# Questions put to a nanobody and its target

What is the target? It is a DNA-packaging protein from Eubacteriales, and the chain shown may be only one domain of it.

Target sequence: MLEKIKLSMRITHNKLDYDISANIDACLCDLTRVGVVTAEKENDPLIIKSAELYCKWQYNYDGGAERYERAYVALRDSLSLCGDYNAK

Where does the binder sit? It lies across a mostly helical surface. Helix residues M9, L16, Y18, D19, A22, N23, Y54, W57, Q58, Y59 and E66 contribute, as do loop residues R10, K15, N60, Y61, D62 and G63. The site mixes aromatic rings with both acidic and basic groups.

What is the binder? It is a nanobody, a single antibody domain that binds through three loops, CDR1 to CDR3. Residues are numbered straight along each chain, not by an antibody scheme.

Starting binder sequence: EVQLVESGGGLVQPGGSLRLSCTTSTSLSSIGRVGWYRQAPGKQRELVASIFRAGNTNYADSMKGRFTISRDNARNTVFLEMNNLTTEDTAVYYCNAVVVSGGGDFVDYWGQGTQVTVSS

Computed backbone of the complex, before any changes:
């Protein structure tokens, strides 16, 4: 997942890897908190998209943090209601 | 452009506590990520802790449980609370801001550093 998030942010170096990995973990924890199943979904496109939006929010990527926050929250809450992604 | 000013360093006894401050010239919300690093004599600069836009934190493994990073957006200030200090914590502590653009470039901004000395 880390390399896909870095590609999405157009990062080609490893200087931010430790912090990006920590934010990916925080995203997965937040998804789990609202009932989204994340186990064995590291290659799932919507889980990857959630982590992308989360990281762009946290870094204020290109000045767009508020937009990324709204998009993340909308996707997270939608996944929590989707039978393929929720723990019920 | 971001300017960072560290303060709160000084001499402290082993087992003591100290609170460092990093004041930014621009809104913390616009920066996204602020971190504390340290460099002891003869060693490489190392990450201590990071704090992000939403208040998420990340700690170097060796710092967990003793150090706390926090932010006050109203004062554009990031704090590092250091507890149970030992002589191995003696270093210059630097505040760092990272800004990431849509092209994937990032820009580091660094403060001048504040000396922390743990000695009896």
């Amino acid at each position: 997942m880390l390399e896909k998030i870095k590609l999405s942010m157009r990062i080609t170096h490893n200087k931010l890897d430790y912090d990006i990995s920590a934010n990916i973990d925080a995203c997965l924890c937040d998804l789990t908190r609202v009932g989204v199943v994340t186990a064995e979904k590291e290659n799932d496109p919507l889980i990857i998209k959630s982590a992308e939006l989360y990281c762009k929010w946290q870094y204020n990527y290109d000045g767009g943090a508020e937009r990324y926050e709204r998009a993340y929250v909308a996707l997270r809450d939608s996944l929590s209601l989707c039978g393929d992604y929720n723990a019920k | 452009e971001v300017q960072l000013v560290e303060s709160g360093g000084g001499l402290v006894q082993p087992g003591g506590s100290l609170r460092l401050s990093c004041t930014t010239s621009t809104s913390l919300s616009s920066i996204g990520r602020v971190g504390w690093y340290r460099q002891a004599p003869g060693k490489q600069r190392e990450l201590v802790a990071s704090i992000f836009r939403a208040g998420n934190t990340n700690y170097a493994d060796s710092m967990k449980g003793r150090f706390t990073i926090s932010r006050d957006n109203a004062r554009n200030t990031v704090f590092l609370e250091m507890n149970n200090l030992t002589t191995e914590d003696t270093a210059v502590y630097y505040c760092n801001a990272v800004v990431v653009s849509g092209g994937g470039d990032f820009v580091d901004y660094w403060g001048q550093g504040t000396q922390v000395t743990v000695s009896s």

How does it hold on at first? Binder R33 in CDR1 forms a salt bridge with target D19. F52 in CDR2 lies against D19, N23, Q58 and Y59, while V100 in CDR3 covers Y59 and Y61.

How far can the answers be trusted? All structures and outcomes here are computed rather than measured, so an experiment could disagree. Each round tries one change on the parent, the best design so far.

## 1. A54F

Give me a call on A54F, in CDR2: keep, cut, or indifferent? Cut; predicted binding worsens, and the parent stays.

What does the residue do? In the parent, A54 rests on the target's W57 and its backbone hydrogen-bonds to Q58. The model does not place F54 reliably, so its contacts cannot be read. The large ring may simply be too bulky for this spot.

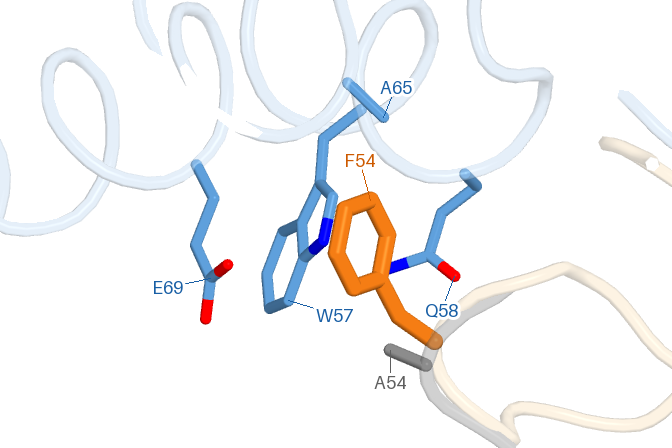
Close-up of A54F, laid onto the earlier design's pose, with the old side chain gray, the new one orange and target residues W57, Q58, A65 and E69 blue. Dashes in these pictures mark polar contacts in a single prediction; the description keeps to bonds found in a majority of the models.

## 2. G103R

Is G103R, in CDR3, likely to strengthen binding? No, the prediction is neutral, and the parent stays.

Why so little effect? G103 only grazes the target's R10 and Y61, and R103 only grazes R10. Two positive side chains have no charge attraction to offer each other, which may be why the longer residue earns nothing. Elsewhere, binder V98 now touches L16.

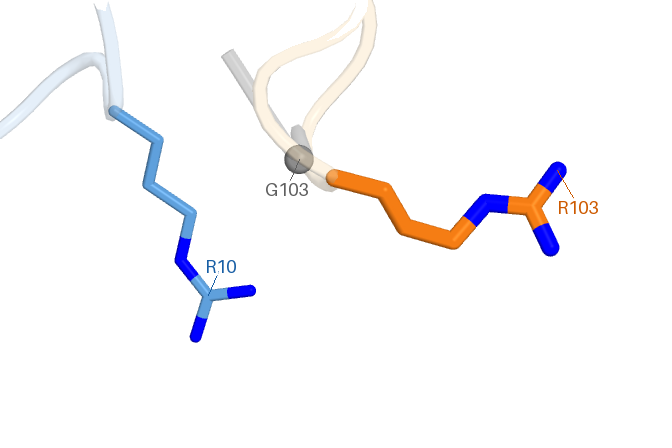
Close-up of G103R beside target residue R10.

## 3. V100S

Would the V100S variant, changed in CDR3, bind the target better or worse than the parent? Far better, by prediction, so S100 is carried forward.

What changes at the interface? V100 packs against the target's Y59 and Y61, and its backbone pairs with that of D62. S100 gives up Y59 but keeps Y61, and its side chain hydrogen-bonds to D62's backbone. A small polar residue probably suits this polar stretch better than a greasy one. Nearby, F106 shifts from H13 and K15 to M9, and G103 gains a backbone hydrogen bond to R10, so the side chain may not deserve all the credit.

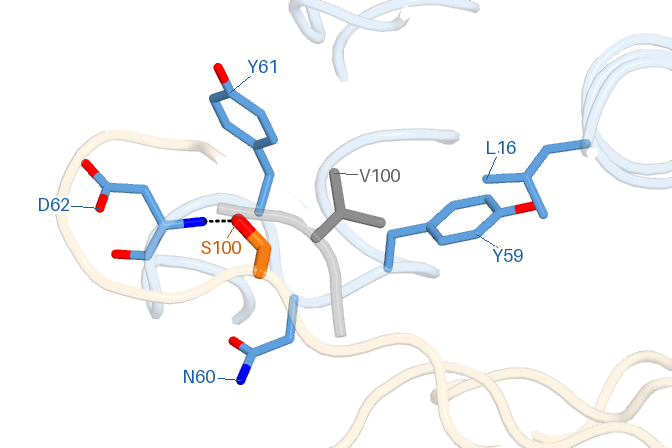
Close-up of V100S with target residues L16, Y59, N60, Y61 and D62.

## 4. N58Y

Is the binding of the nanobody to the target higher or lower after N58Y, in CDR2? Lower, by prediction; N58 stays in the parent.

What is lost? N58 touches the target's Y18 and A22 and hydrogen-bonds to D19. Y58 still touches Y18 and A22 but no longer bonds to D19. Binder residues L47 and Y59 also lose their contacts with Y18. The bulkier ring probably disturbs a spot that the smaller amide fits.

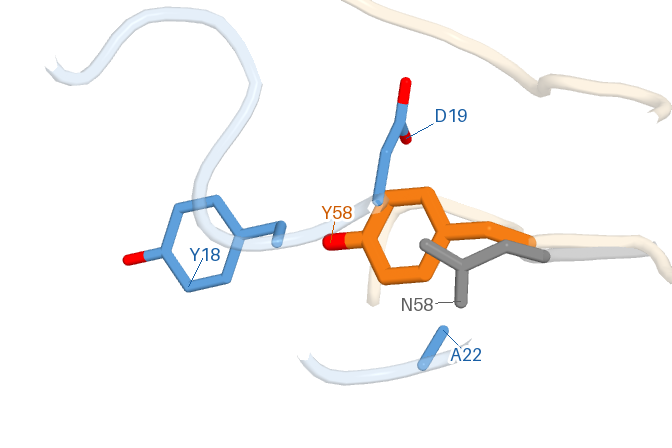
Close-up of N58Y with target residues Y18, D19 and A22.

## 5. A54G

Give me a call on A54G, back in CDR2: keep, cut, or indifferent? Keep; predicted binding improves, and G54 joins S100 in the parent.

How can removing a side chain help? G54 gives up the contact with the target's W57, but its backbone now pairs with the backbone of Q58. Neighboring G55 adds a backbone hydrogen bond to Q58 as well. Glycine's small size probably lets the loop settle closer to the helix here.

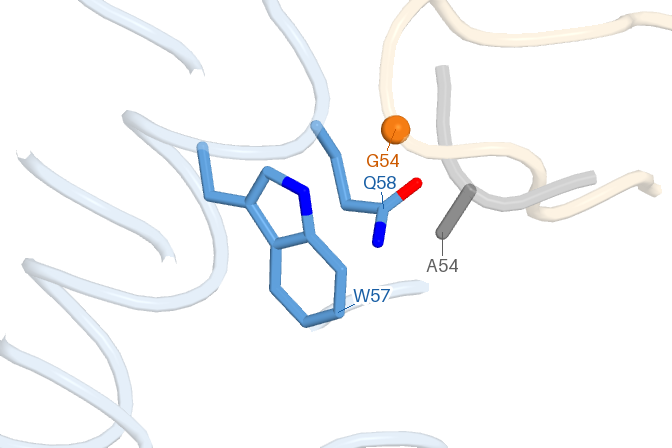
Close-up of A54G with target residues W57 and Q58.

## 6. S101D

Is S101D, in CDR3, likely to strengthen binding? No, it is probably neutral, and the parent stays.

Does the new charge find a partner? Apparently not. Both S101 and D101 come only marginally near the target's D62, itself acidic and so no partner for another negative charge. Binder G103 loses its backbone hydrogen bond to D62, yet the predicted ranking hardly moves.

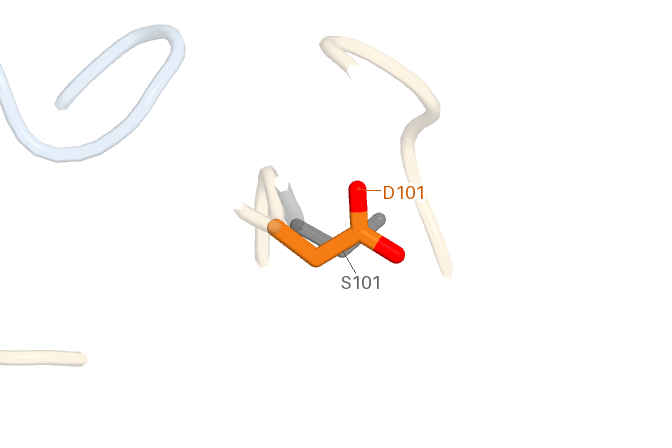
Close-up of S101D, where no target residue is close enough to be drawn.

## 7. D105E

Would the D105E variant, also in CDR3, bind the target better or worse than the parent? Neither; the prediction is about the same, and D105 stays.

What does the longer acid do? D105 lies at the edge of reach of the target's R10, and E105 makes no lasting contact at all. The charge is unchanged and little was at stake, which fits the flat result.

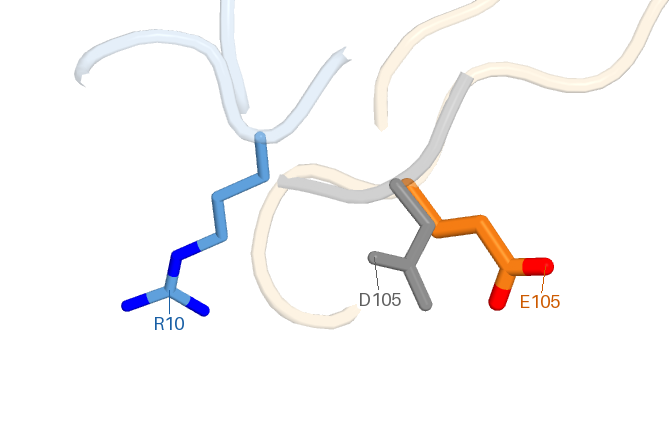
Close-up of D105E with target residue R10.

## 8. S101T

Is binding higher or lower after S101T, at the CDR3 position tried in round 6? Neither; it is predicted to be essentially the same, and S101 stays.

Does an extra methyl group matter? Not visibly. T101, like S101, has only a marginal contact with the target's D62. This position seems to sit too far out for its side chain to count for much.

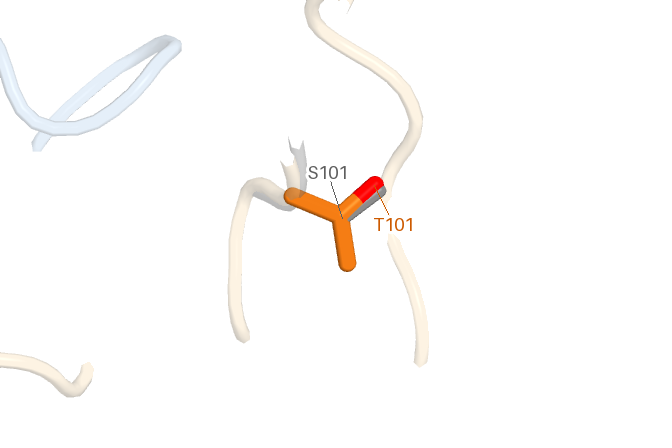
Close-up of S101T, where no target residue is close enough to be drawn.

## 9. F52Y

Give me a call on F52Y, in the middle of CDR2: keep, cut, or indifferent? Cut; predicted binding worsens, and F52 stays.

Doesn't the added hydroxyl gain something? It does: Y52 keeps F52's contacts with the target's D19, N23, Q58 and Y59 and adds a hydrogen bond to D19. But binder N58 loses its own hydrogen bond to D19 and its contact with Y18. The new polar group probably displaces a good arrangement rather than adding to it.

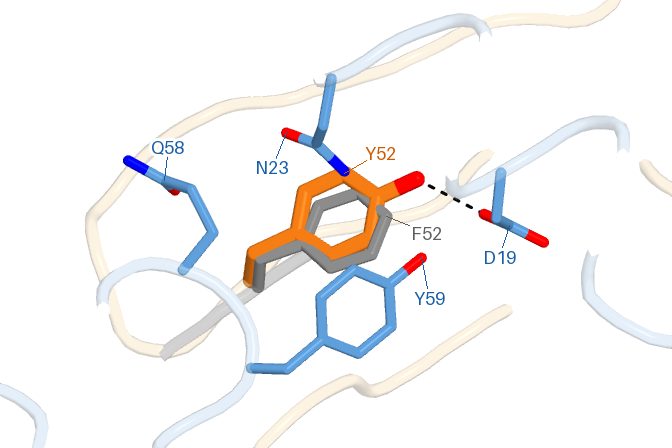
Close-up of F52Y with target residues D19, N23, Q58 and Y59.

## 10. G103I

Is G103I, in CDR3, likely to strengthen binding? No, it is probably neutral, and the parent stays.

What happens to the glycine's contacts? G103's backbone hydrogen-bonds to the target's R10 and D62. I103 loses both bonds and merely brushes R10. The contacts alone would suggest a penalty, so they do not explain why the prediction stays flat.

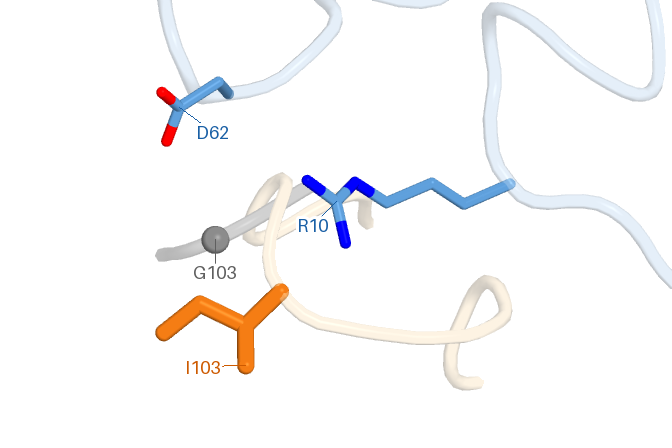
Close-up of G103I with target residues R10 and D62.

## 11. G54E

Would the G54E variant, changed in CDR2, bind the target better or worse than the parent? Far worse, by prediction; G54 stays.

What does the glutamate cost? E54 lies against the target's W57, but the backbone pairing with Q58 is gone. Binder G55 and N56 also lose their backbone hydrogen bonds to Q58, and S29 loses its own to N60. A long, charged side chain probably pushes this close-fitting loop away.

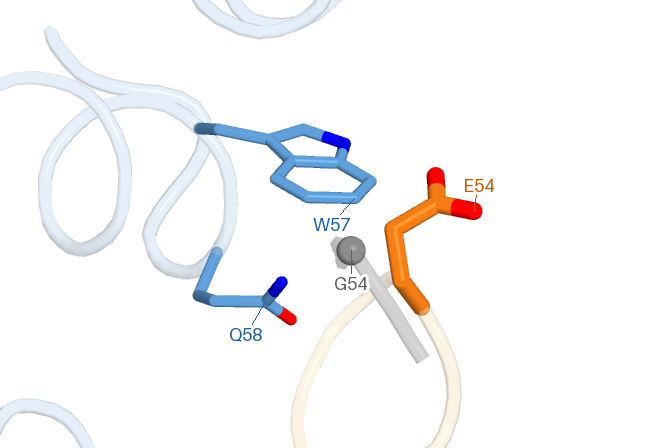
Close-up of G54E with target residues W57 and Q58.

## 12. V98D

Is binding higher or lower after V98D, near the start of CDR3? Higher, by prediction, so D98 joins S100 and G54 in the parent.

What does the acid find? V98 only skims the target's L16. D98 packs on L16 and forms a salt bridge with K15. Opposite charges attract, which probably accounts for much of the gain. Binder N96 also picks up a hydrogen bond to K15, although R33 now sits near that lysine, a like charge.

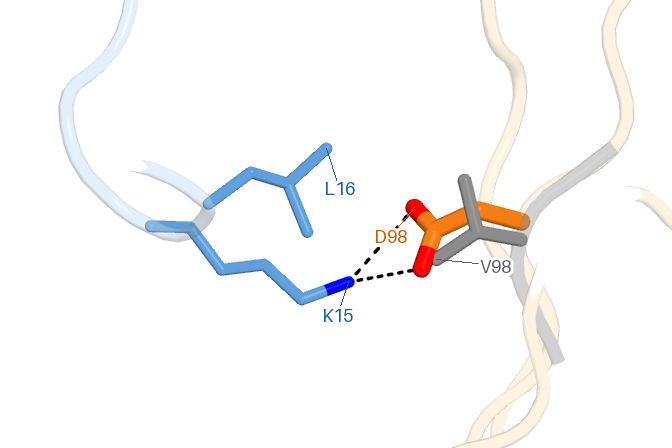
Close-up of V98D with target residues K15 and L16.

## 13. S29N

Give me a call on S29N, in CDR1: keep, cut, or indifferent? Indifferent; predicted binding is flat, and S29 stays.

Why might the swap be silent? The residue hydrogen-bonds to the target's N60 through its backbone, and N29 does the same. A change of side chain can leave such a bond intact. Binder R53 gains a salt bridge with E66, without any visible benefit to the ranking.

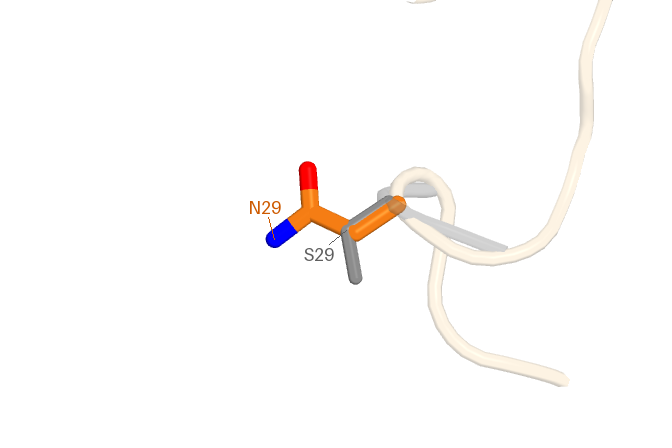
Close-up of S29N, where no target residue is close enough to be drawn.

## 14. N56S

Is N56S, in CDR2, likely to strengthen binding? No, it probably weakens it, and N56 stays.

What goes missing? N56 hydrogen-bonds to the target's N23, Y54 and Q58 and packs on Y54 and Q58. S56 keeps the links to N23 and Q58 but loses Y54 altogether. Serine is shorter, so it probably cannot span the same ground.

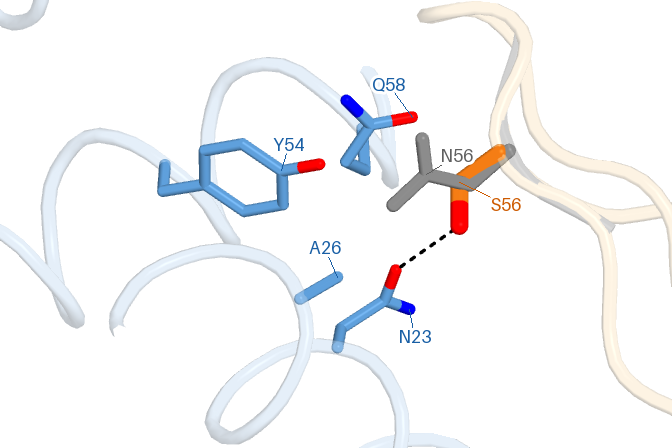
Close-up of N56S with target residues N23, A26, Y54 and Q58.

## 15. G104A

Would the G104A variant, in CDR3, bind the target better or worse than the parent? Neither; the prediction is about the same, and G104 stays.

Does the added methyl group touch anything? Yes, A104 packs on the target's Y61 and D62, where G104 has only faint contacts. So small a surface probably adds too little to shift the result.

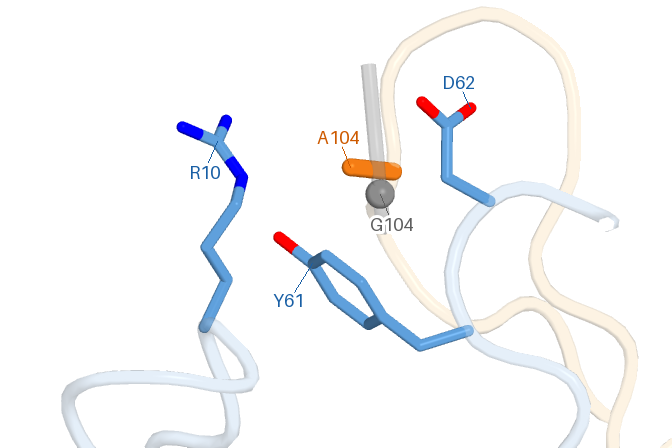
Close-up of G104A with target residues R10, Y61 and D62.

## 16. G54A

Is binding higher or lower after G54A, which restores the starting residue in the improved parent? Lower, by prediction; G54 stays.

Does alanine recover its old contact? It does, packing on the target's W57 again. But the backbone-to-backbone pairing with Q58 is lost, along with the backbone hydrogen bonds from binder G55 and N56 to Q58. Even one methyl group probably hinders the loop's close approach.

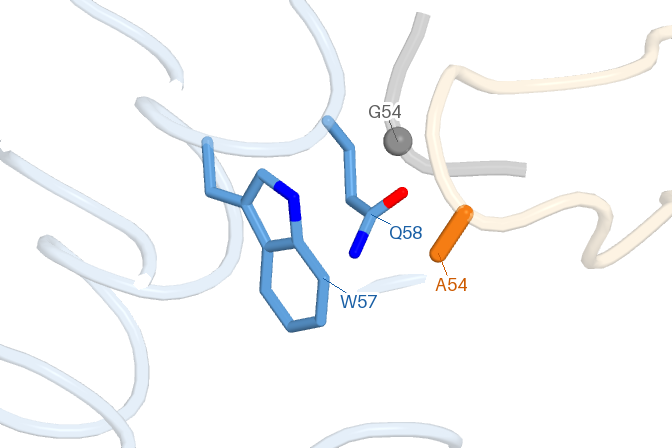
Close-up of G54A with target residues W57 and Q58.

## Where does this leave the design?

The best design is the parent from round 12, carrying V100S, A54G and V98D. It is predicted to bind far better than the starting nanobody.

Final binder sequence: EVQLVESGGGLVQPGGSLRLSCTTSTSLSSIGRVGWYRQAPGKQRELVASIFRGGNTNYADSMKGRFTISRDNARNTVFLEMNNLTTEDTAVYYCNADVSSGGGDFVDYWGQGTQVTVSS

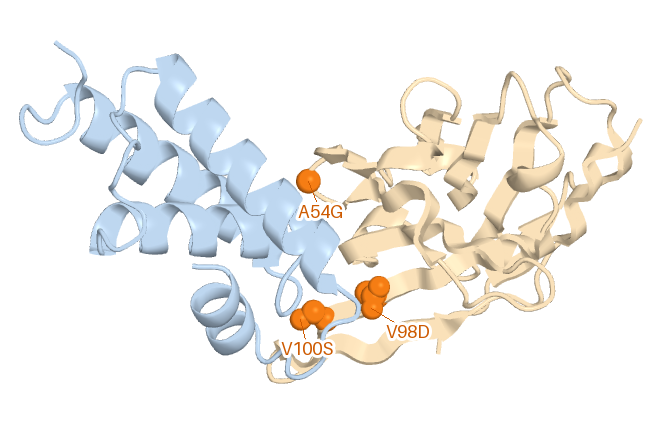
The whole final complex, with the target pale blue, the binder pale orange and the side chains that differ from the start shown as orange spheres.

## What does this target want from a binder?

The predictions favor a CDR2 that lies close to the target's helices. Position 54 should be glycine: alanine, phenylalanine and glutamate all rank lower, and touching W57 does not make up for it. F52 should stay a plain aromatic, since tyrosine's extra hydroxyl ranks worse. Asparagine suits both 56, where it reaches N23 and Y54, and 58, where it bonds to D19; the serine and tyrosine tried there, respectively, rank lower.

In CDR3, the predictions favor small, polar serine at 100, beside Y61 and D62, and an acid at 98, facing K15. Valine is the weaker choice at both. Positions 101, 103, 104 and 105 tolerate the changes tried, as does 29 in CDR1, so they offer little leverage so far.

What is best avoided? Bulk or charge at 54, and swaps that gain one contact while unsettling its neighbors.